# Design review: an antibody Fv against a UpxY antiterminator

The starting design is a 221-residue antibody Fv that sits across two helical patches and an adjoining loop of its target, a UpxY family transcription antiterminator from Bacteroidales. All structures and binding effects here, however plausible, are computed rather than measured.

Target: MEKENENMHWYVMRTLGRFCETGVKQKLDSCGIRYYQAMKTVVRTLKGKKVISNEPVIPNLLFVYGSKESILPHTAVGKNFQFVYNRCSGKQADCLIVPTKAMDDFIRVADSKEKTRIFMPEEVQLTQGQRIRMIGGALDGVEGYFVKMRGNRRKTLVVVLDGLFGISAGVEPDMVEILN

Starting design: VH: QVQLQQSDAELVKPGASVKISCKASGYTDTDYQMHWVKQKPEQGLEWIGYINFYDLKTKYNEKFKGKATLTADKSSSTAYMQLNSLTSEDSAVYFCKMLPFDYWGQGTTLTVSS VL: DIVMTQSQKFMSTSLGNRVSVTCKASQNVGDIVAWFQQKPGQSPKTLIYSADIRASGVPDRFTGSGSGTDFTLTINNVQSEDLAEYFCQQQFKSNSTFGGGTKLEIK

Predicted structure:
């Protein structure tokens, strides 16, 4: 008997075409398939007035939780939905997966009240940071790096989705647990 | 193998409330939704709503807002549906259904009789 | 609410035949339609979701088709255990609705 959680992963997925996201999300919702899309607040000035909008960090990119068997039928030709693959070799590439803890912690930071910033991997040197676990507060149990970001006087909590992007939180923890 | 076990049939009086349970066994993760469906013999099936186990958020059919309240206990893998202010129109078989795994409970018969 | 209409309440067939159960939506629901089988005295069982995707463990003689407003469940090579009532459901709007059902009888 196969363990039910061993086949469950956060897959990186892409919708095909800029008008297909809503339809794909509706289908995932109807099937009870959990998904997440990283969003950012964008402020624009239009004719002297501020317009605030909430936009995807990467258009058409979704994180989808499930087994490959449950997700694969939704990627058939004409469904406008596909896996993102690793480009690791000249052979058959594997589906791009995000570790569950990292994804869950990313979502918690993104949904928090804290001032957050999305960043690309090249914007920070994680080897200069200390791995930590937050103790107490709204982000209790969140794991990441405590590292100095450009433009900040103090180190901040950073949660990274390897090979994609990360999120920083403007929080000063009272207590942390040092991780190796 | 996942099984959904619902609580026993209920015979209640008009105006009372009832709480129907649905326990998932063989699955301990919280990454699913529990849906509830009403079936009357000659009126077919009606979708009531669902609860997400991973964040406990709910959605309801507008027809059942105020009538049904959906809750869940993550630690026991049990979903609950409370039905309030019962009338004879609430007499039905009620099913729970787990998504995305597509398992159905055996049904709970509710009879509302004066 | 979106009304799902199954125009035939009863259908009768013989073993080995092919039958088609139809379902019409009152407005466009894309392909977000499921089909269920309910045998007498039993819980429903999901056959098809997203119009054409078979649920796990469902025989390949069951197929679903359609998009927009017109949907069909096709049963090839009908077996005696297919004696049941068949329902469609739209899952397009959060206020999900079911068709009235089609009872299939095996001669």
């Amino acid at each position: 008997m196969e363990k039910e959680n061993e086949n469950m992963h956060w897959y990186v997925m892409r919708t095909l075409g800029r008008f297909c996201e809503t339809g794909v999300k509706q289908k995932l919702d109807s099937c009870g398939i959990r998904y997440y899309q990283a969003m950012k607040t964008v402020v624009r000035t239009l004719k002297g007035k501020k317009v605030i909008s909430n936009e995807p960090v990467i258009p058409n990119l979704l994180f989808v939780y499930g087994s490959k068997e449950s997700i694969l039928p939704h990627t058939a030709v004409g469904k406008n939905f596909q896996f993102v693959y690793n480009r690791c070799s000249g052979k058959q590439a594997d589906c791009l997966i995000v570790p569950t803890k990292a994804m869950d912690d990313f979502i918690r930071v993104a949904d928090s009240k804290e001032k957050t910033r999305i960043f690309m991997p090249e914007e920070v040197q994680l080897t200069q940071g200390q791995r930590i676990r937050m103790i107490g507060g709204a982000l209790d149990g969140v794991e990441g790096y405590f590292v100095k970001m450009r433009g900040n006087r103090r180190k901040t909590l950073v949660v990274v989705l390897d090979g994609l992007f990360g999120i920083s939180a403007g929080v000063e923890p009272d207590m942390v647990e040092i991780l190796n | 193998q996942v099984q959904l076990q619902q609580s026993d049939a209920e015979l209640v009086k008009p105006g009372a409330s009832v709480k129907i349970s649905c326990k998932a066994s063989g699955y301990t993760d919280t990454d699913y939704q529990m849906h509830w469906v009403k079936q009357k013999p000659e009126q077919g099936l009606e979708w009531i709503g669902y609860i997400n186990f991973y964040d406990l958020k709910t959605k309801y059919n507008e027809k059942f807002k105020g009538k049904a309240t959906l809750t869940a206990d993550k630690s026991s893998s049990t979903a609950y549906m409370q039905l309030n202010s019962l009338t004879s129109e609430d007499s039905a078989v009620y099913f729970c259904k787990m998504l995305p795994f597509d398992y159905w409970g055996q049904g709970t018969t509710l009879t509302v009789s004066s | 609410d979106i009304v799902m209409t199954q125009s035939q309440k009863f259908m009768s067939t013989s073993l080995g035949n092919r039958v088609s159960v139809t379902c019409k939506a009152s407005q466009n629901v894309g392909d977000i339609v499921a089909w269920f089988q309910q045998k007498p005295g039993q819980s429903p069982k999901t056959l098809i979701y997203s119009a054409d995707i078979r649920a796990s463990g469902v025989p390949d003689r069951f197929t679903g088709s359609g998009s927009g407003t017109d949907f069909t469940l096709t049963i090839n090579n009908v077996q005696s255990e297919d004696l049941a009532e068949y329902f469609c459901q739209q899952q397009f709007k959060s206020n999900s609705t079911f068709g009235g059902g089609t009872k299939l009888e095996i001669k």

Numbering is sequential along each chain. Binder residues are labelled VH or VL, and unlabelled residues belong to the target.

At the centre, VH Leu99 lies against the target's Cys31 and Gly32, with VH Pro100 and VH Gln33 also meeting Gly32. On one flank, VH Asp31 forms a salt bridge with Arg34 and a hydrogen bond to Tyr65, while VH Tyr54 rests on Arg34.

On the other flank, VL Ile32, VL Ser50, VL Gln91 and VL Phe92 line the helix bearing Gln26, Lys27 and Ser30. VL Tyr49 spans Cys31 and His74, and VL Ile53 covers Pro73 and His74. VL Asp31 pairs with Lys27 and Lys79, and VL Asp52 with Lys79.

## Variant 1

Once VH Y54E, VH P100Q and VL Y49V are made, the predicted interaction is severely undermined relative to the starting design, which remains the current lead.

The substitutions remove the rings that meet Arg34, Gly32 and the Cys31/His74 patch, respectively. Lost surface fit is a plausible cause, but the variant cannot be placed reliably, so its contacts are unknown.

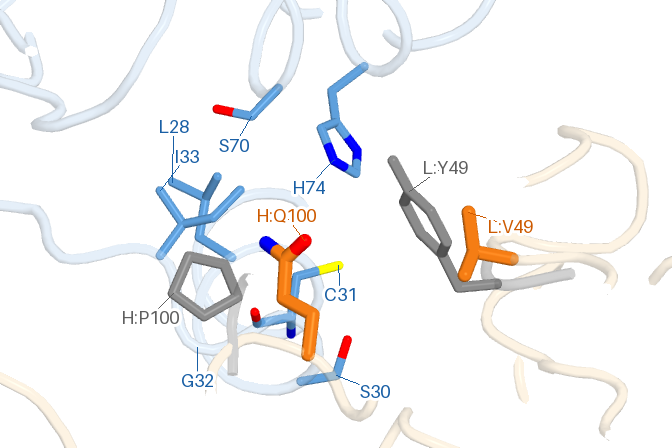
VH P100Q and VL Y49V overlaid on the earlier pose near target Cys31, Gly32 and His74, with old side chains gray, new ones orange and target residues blue. Here and below, any dashes link polar atoms that lie close in one sampled model; the text follows the consensus of the predictions, so the two can differ.

## Variant 2

For the variant with VH D29N, VH L99F and VL Y49W, predicted binding is far worse than the current lead's.

In the lead, VH Asp29 only grazes Asn5 and Tyr65, whereas VH Leu99 and VL Tyr49 converge on Cys31. Enlarging both may crowd that spot, though no dependable pose emerges to confirm it.

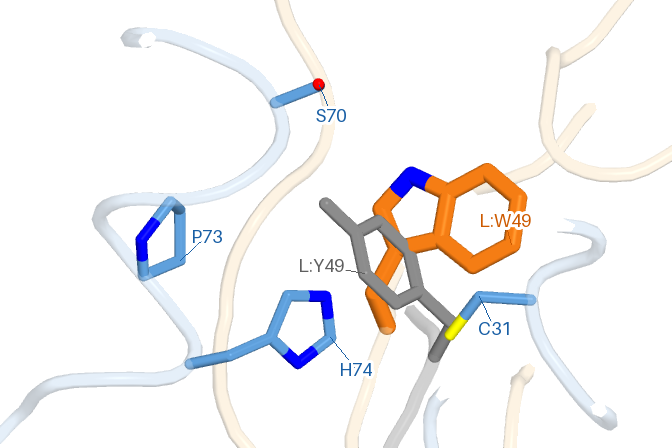
VL Y49W overlaid on the earlier pose beside target Cys31, Ser70, Pro73 and His74.

## Variant 3

The modeled complex suggests that VL I32L, VL Q91T and VL N95P together tighten binding. All three are carried forward.

VL Leu32 keeps the contacts with Gln26 and Lys27 and adds Ser30, so leucine may follow this helix better than isoleucine. The shorter VL Thr91 still meets Ser30, while VH Gln33 leaves Gly32. VL position 95 has no stable contact before or after, although proline could stiffen CDR-L3. The individual contributions cannot be separated.

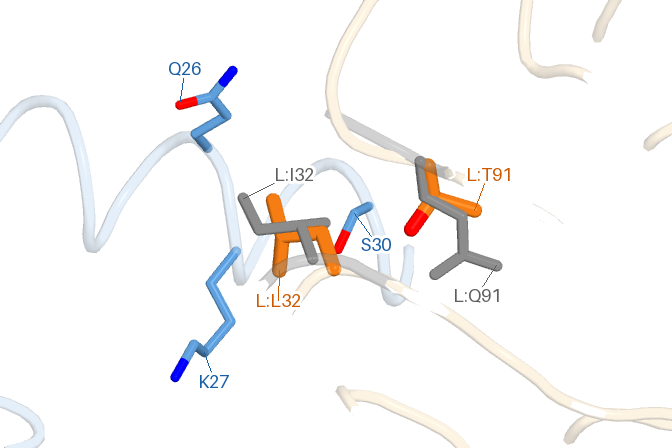
VL I32L and VL Q91T with target Gln26, Lys27 and Ser30.

## Variant 4

With VH Y54R and VL Y49R, the predicted interaction stays about as strong as in the current lead, which is retained.

VH Arg54 still lies against Arg34, now bringing like charges together. VL Arg49 merely brushes Cys31, Ser70 and His74, and VL Thr91 loses its close fit to Ser30. These apparently unfavorable changes do not explain the neutral result, which suggests that neither tyrosine is indispensable.

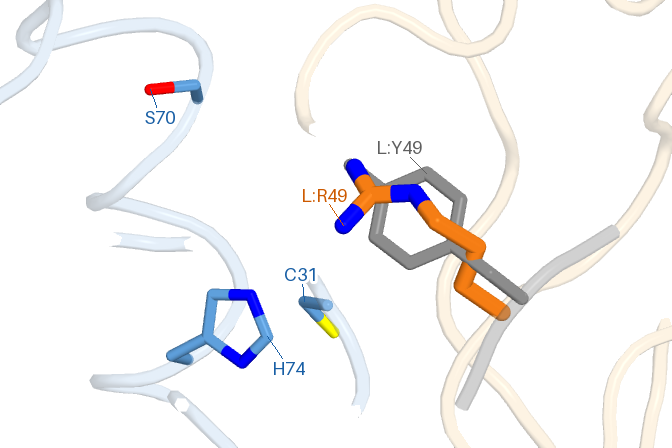
VL Y49R with target Cys31, Ser70 and His74.

## Variant 5

The variant carrying VH D29E and VH L99M is predicted to bind worse and is set aside.

In the current lead, VH Asp29 hydrogen-bonds to Tyr65. Glutamate, one carbon longer, gives up that bond and settles against Asn5. VH Met99 meets Cys31 as leucine does. Either the lost bond or methionine's greater flexibility could account for the decline.

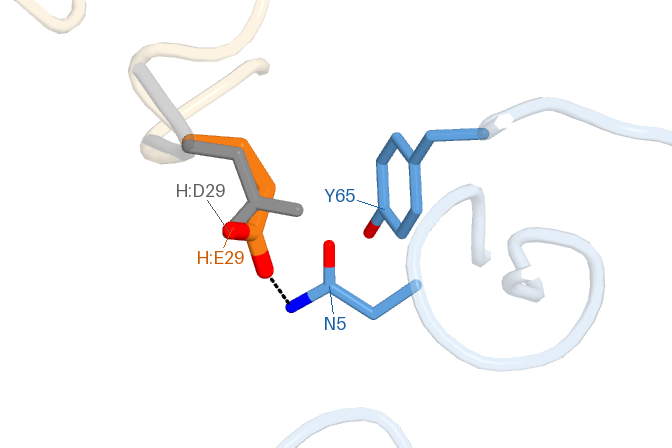
VH D29E with target Asn5 and Tyr65.

## Variant 6

Modeling suggests that VH D31Y, VH P100Y and VL T91S greatly loosen binding versus the current lead.

The replaced residues sit against Tyr65, the Gly32/Ile33 loop and Ser30, respectively. Tyrosine may be too bulky where proline nestles against the loop, but the variant has no trustworthy placement and any of the three could contribute.

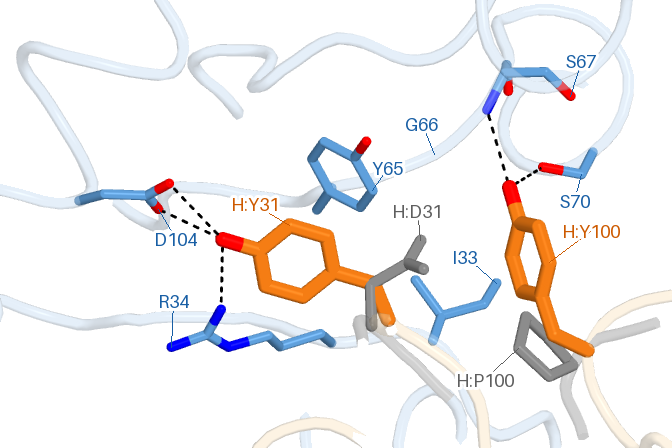
VH P100Y and VH D31Y with target residues including Ile33, Arg34 and Tyr65.

## Variant 7

Once VH T28H and VH P100A are made, the computed interaction is much weaker, and the current lead stands.

In the lead, VH Thr28 scarcely reaches Asn5, while VH Pro100 fits against Gly32 and Ile33. The variant's binding geometry is unresolved. Because alanine is small, any harm at VH position 100 more likely reflects loss of the ring than crowding. The histidine may also be responsible.

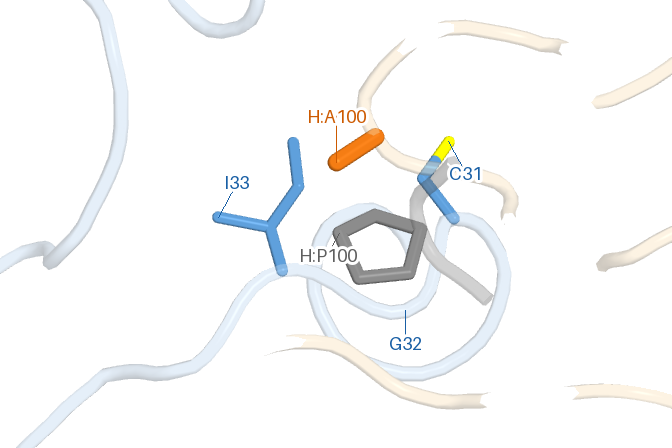
VH P100A with target Cys31, Gly32 and Ile33.

## Variant 8

For the VH Y27K and VL D31Y variant, the interface is expected to bind worse than the current lead's.

VH Tyr27 skims Glu4, Asn5 and Met8, and lysine skims only Asn5. VL Tyr31 forfeits aspartate's salt bridges to Lys27 and Lys79 without finding a lasting partner. Elsewhere, VL Asp52 loses Lys79, VL Tyr49 loses Cys31, and VH Asp29 loses its bond to Tyr65. Poorer charge pairing with the lysines is a likely contributor.

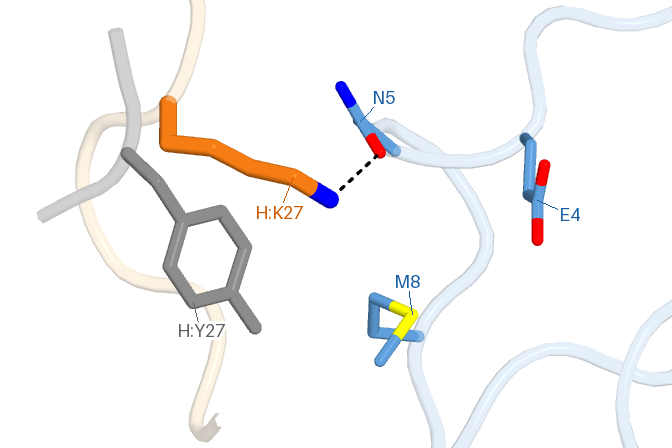
VH Y27K with target Glu4, Asn5 and Met8.

## Variant 9

The modeled complex indicates that VH D102H and VL G30N tighten binding, making this variant the current lead.

Neither residue at VH position 102 engages the target consistently. VL Asn30 gains a glancing touch on Gln26 that glycine lacks. VH Gln33 returns to Gly32, while VL Thr91 eases away from Ser30. These contacts do not clearly explain the gain, which may arise indirectly from loop shape or charge.

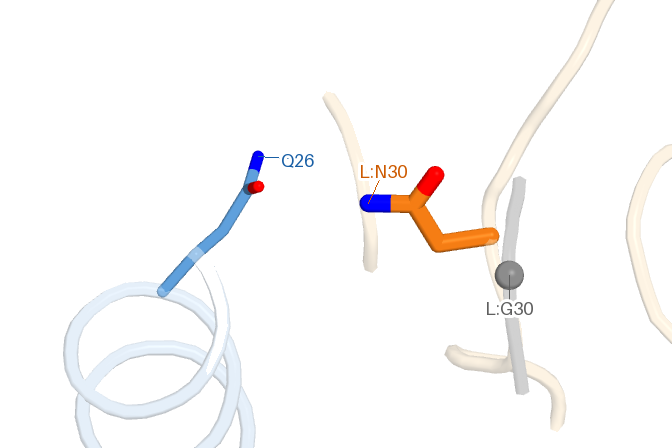
VL G30N with target Gln26.

## Variant 10

With VH M34I, VL T91E and VL F92Y in place, the predicted interaction is sharply undermined, and none is kept.

VH position 34 still has no regular target contact, and VL Glu91 brushes Ser30 as threonine does. VL Tyr92 preserves phenylalanine's fit and backbone hydrogen bond to Gln26. The contacts leave the loss unexplained, although an unpaired charge near the helix or disturbed packing inside VH could be costly.

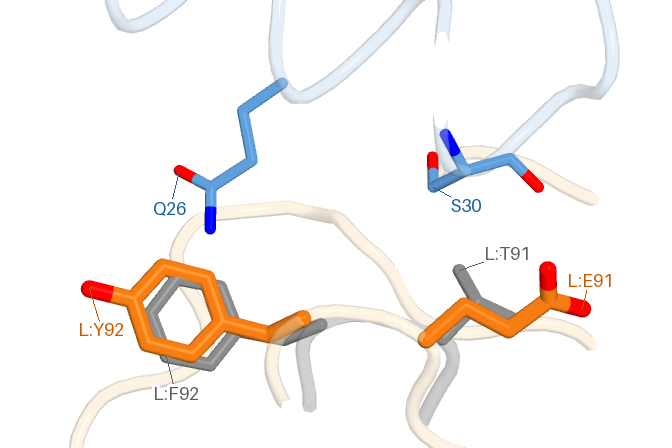
VL F92Y and VL T91E with target Gln26 and Ser30.

## Variant 11

For the VH D29F and VH Y54Q variant, computed binding is far worse than the current lead's.

VH Phe29 cannot reproduce aspartate's hydrogen bond to Tyr65 and makes no persistent contact. The lead's VH Tyr54 both rests on Arg34 and hydrogen-bonds to it, whereas glutamine hardly reaches it. The Fv also shifts on the target, consistent with weaker anchoring of this flank.

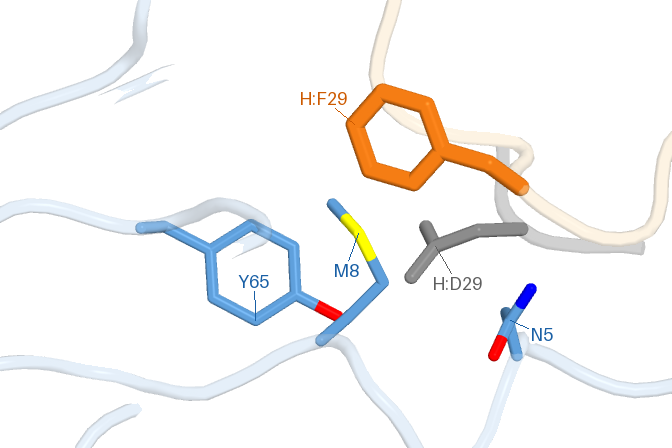
VH D29F with target Asn5, Met8 and Tyr65.

## Variant 12

Modeling suggests that VH Y27Q and VH D31N tighten binding, and both join the current lead.

VH Gln27 drops tyrosine's faint contacts with Asn5 and Met8. VH Asn31 stays against Tyr65 and replaces the salt bridge to Arg34 with a hydrogen bond. VH Leu99 regains Gly32, while VH Tyr54 loses its hydrogen bond to Arg34. A neutral amide may be cheaper to bury than a carboxylate, though neither substitution is tested alone.

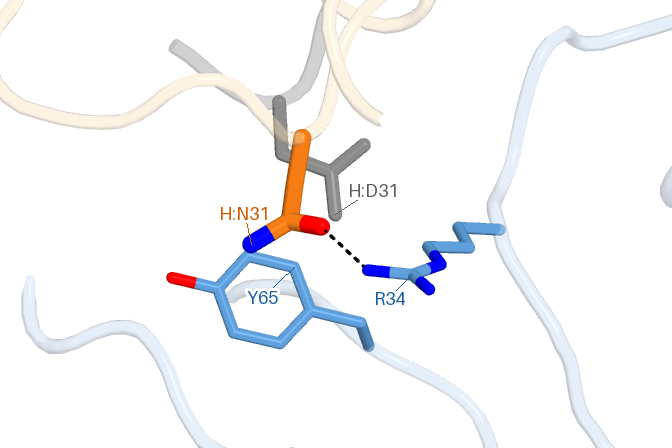
VH D31N with target Arg34 and Tyr65.

## Variant 13

Once VH L99I and VL S50I are made, the predicted interaction is greatly weakened, so the current lead is unchanged.

VH Ile99 keeps Gly32 but loses Cys31. VL Ile50 now presses on Cys31, where serine only grazes Lys27, Cys31 and His74. VL Phe92 also loses its backbone hydrogen bond to Gln26. The two isoleucines, branching close to the backbone, may disturb how the target helix is seated.

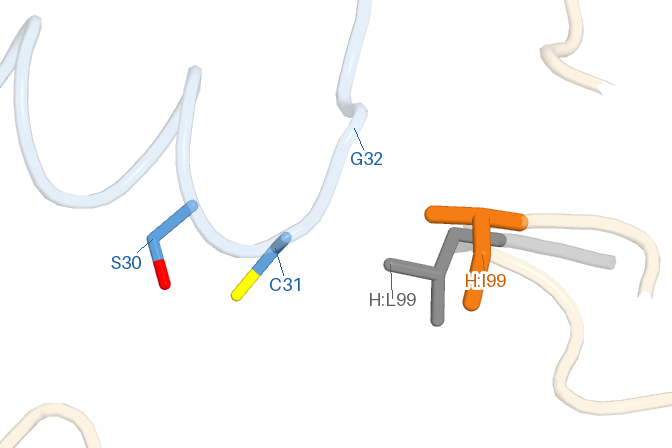
VH L99I with target Ser30, Cys31 and Gly32.

## Variant 14

The variant with VH P100S and the reversion VL T91Q is expected to bind worse and is not adopted.

VH Ser100 retains Gly32 but lacks proline's contact with Ile33. In the current lead, VL Thr91 hydrogen-bonds to Ser30, including through the backbone, whereas glutamine only lies against it. Both losses plausibly matter.

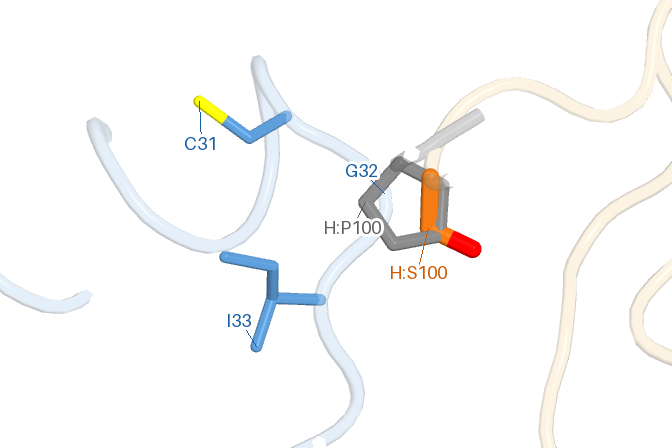
VH P100S with target Cys31, Gly32 and Ile33.

## Variant 15

Modeling indicates that VH Y54W and VH L99W loosen binding drastically versus the current lead.

The lead's VH Tyr54 covers Arg34, and its VH Leu99 covers Cys31 and Gly32. No reliable arrangement is found for the variant. Tryptophan may be the wrong shape for the central site, but the effects of the two substitutions cannot be told apart.

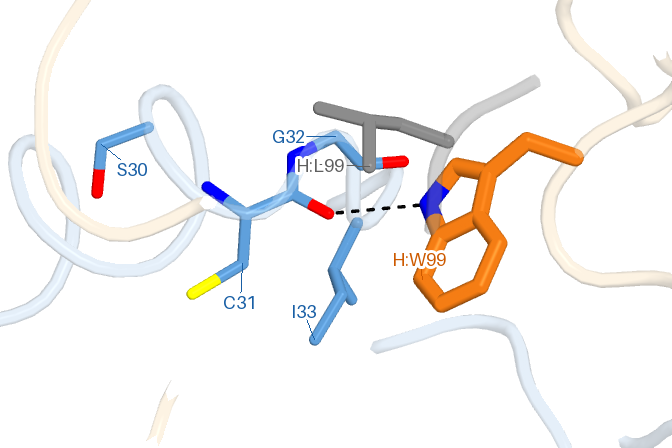
VH L99W with target Ser30, Cys31, Gly32 and Ile33.

## The final design

Variant 12 is the best overall, with far better predicted binding than the start and moderate confidence in its modeled interface. It carries VH Y27Q, D31N and D102H, together with VL G30N, I32L, Q91T and N95P.

Final design: VH: QVQLQQSDAELVKPGASVKISCKASGQTDTNYQMHWVKQKPEQGLEWIGYINFYDLKTKYNEKFKGKATLTADKSSSTAYMQLNSLTSEDSAVYFCKMLPFHYWGQGTTLTVSS VL: DIVMTQSQKFMSTSLGNRVSVTCKASQNVNDLVAWFQQKPGQSPKTLIYSADIRASGVPDRFTGSGSGTDFTLTINNVQSEDLAEYFCQQTFKSPSTFGGGTKLEIK

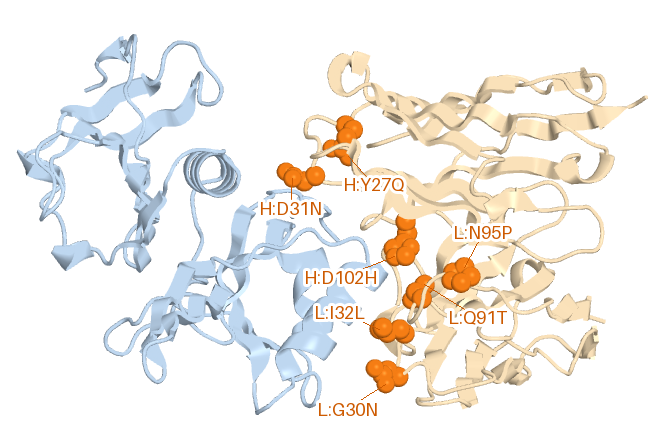
The whole final complex, with the target pale blue, the binder pale orange and side chains that differ from the start as orange spheres.

## What this target wants from a binder

Every variant combines substitutions, so preferences at single positions are inferences. At the centre, the predictions favor VH Leu99 and VH Pro100, compact nonpolar residues fitted to Cys31, Gly32 and Ile33. Every variant altering either fares worse, even with a conservative replacement.

Along the target helix, they favor leucine at VL 32, a small hydrogen-bonding threonine at VL 91 facing Ser30, and VL Phe92 against Gln26. Acidic side chains at VL 31 and VL 52 complement Lys27 and Lys79, while the nonpolar VL Ile53 covers Pro73 and His74.

On the VH flank, they favor short polar side chains: VH Asp29 for Tyr65 and VH Asn31 for Arg34. VH 54 and VL 49 keep tyrosine, though they tolerate a joint change to arginine.

The predictions argue against bulky aromatics at VH 99 or VH 100, replacing the short polar contacts with large rings, removing the negative charge opposite the lysines, and adding bulk around Cys31.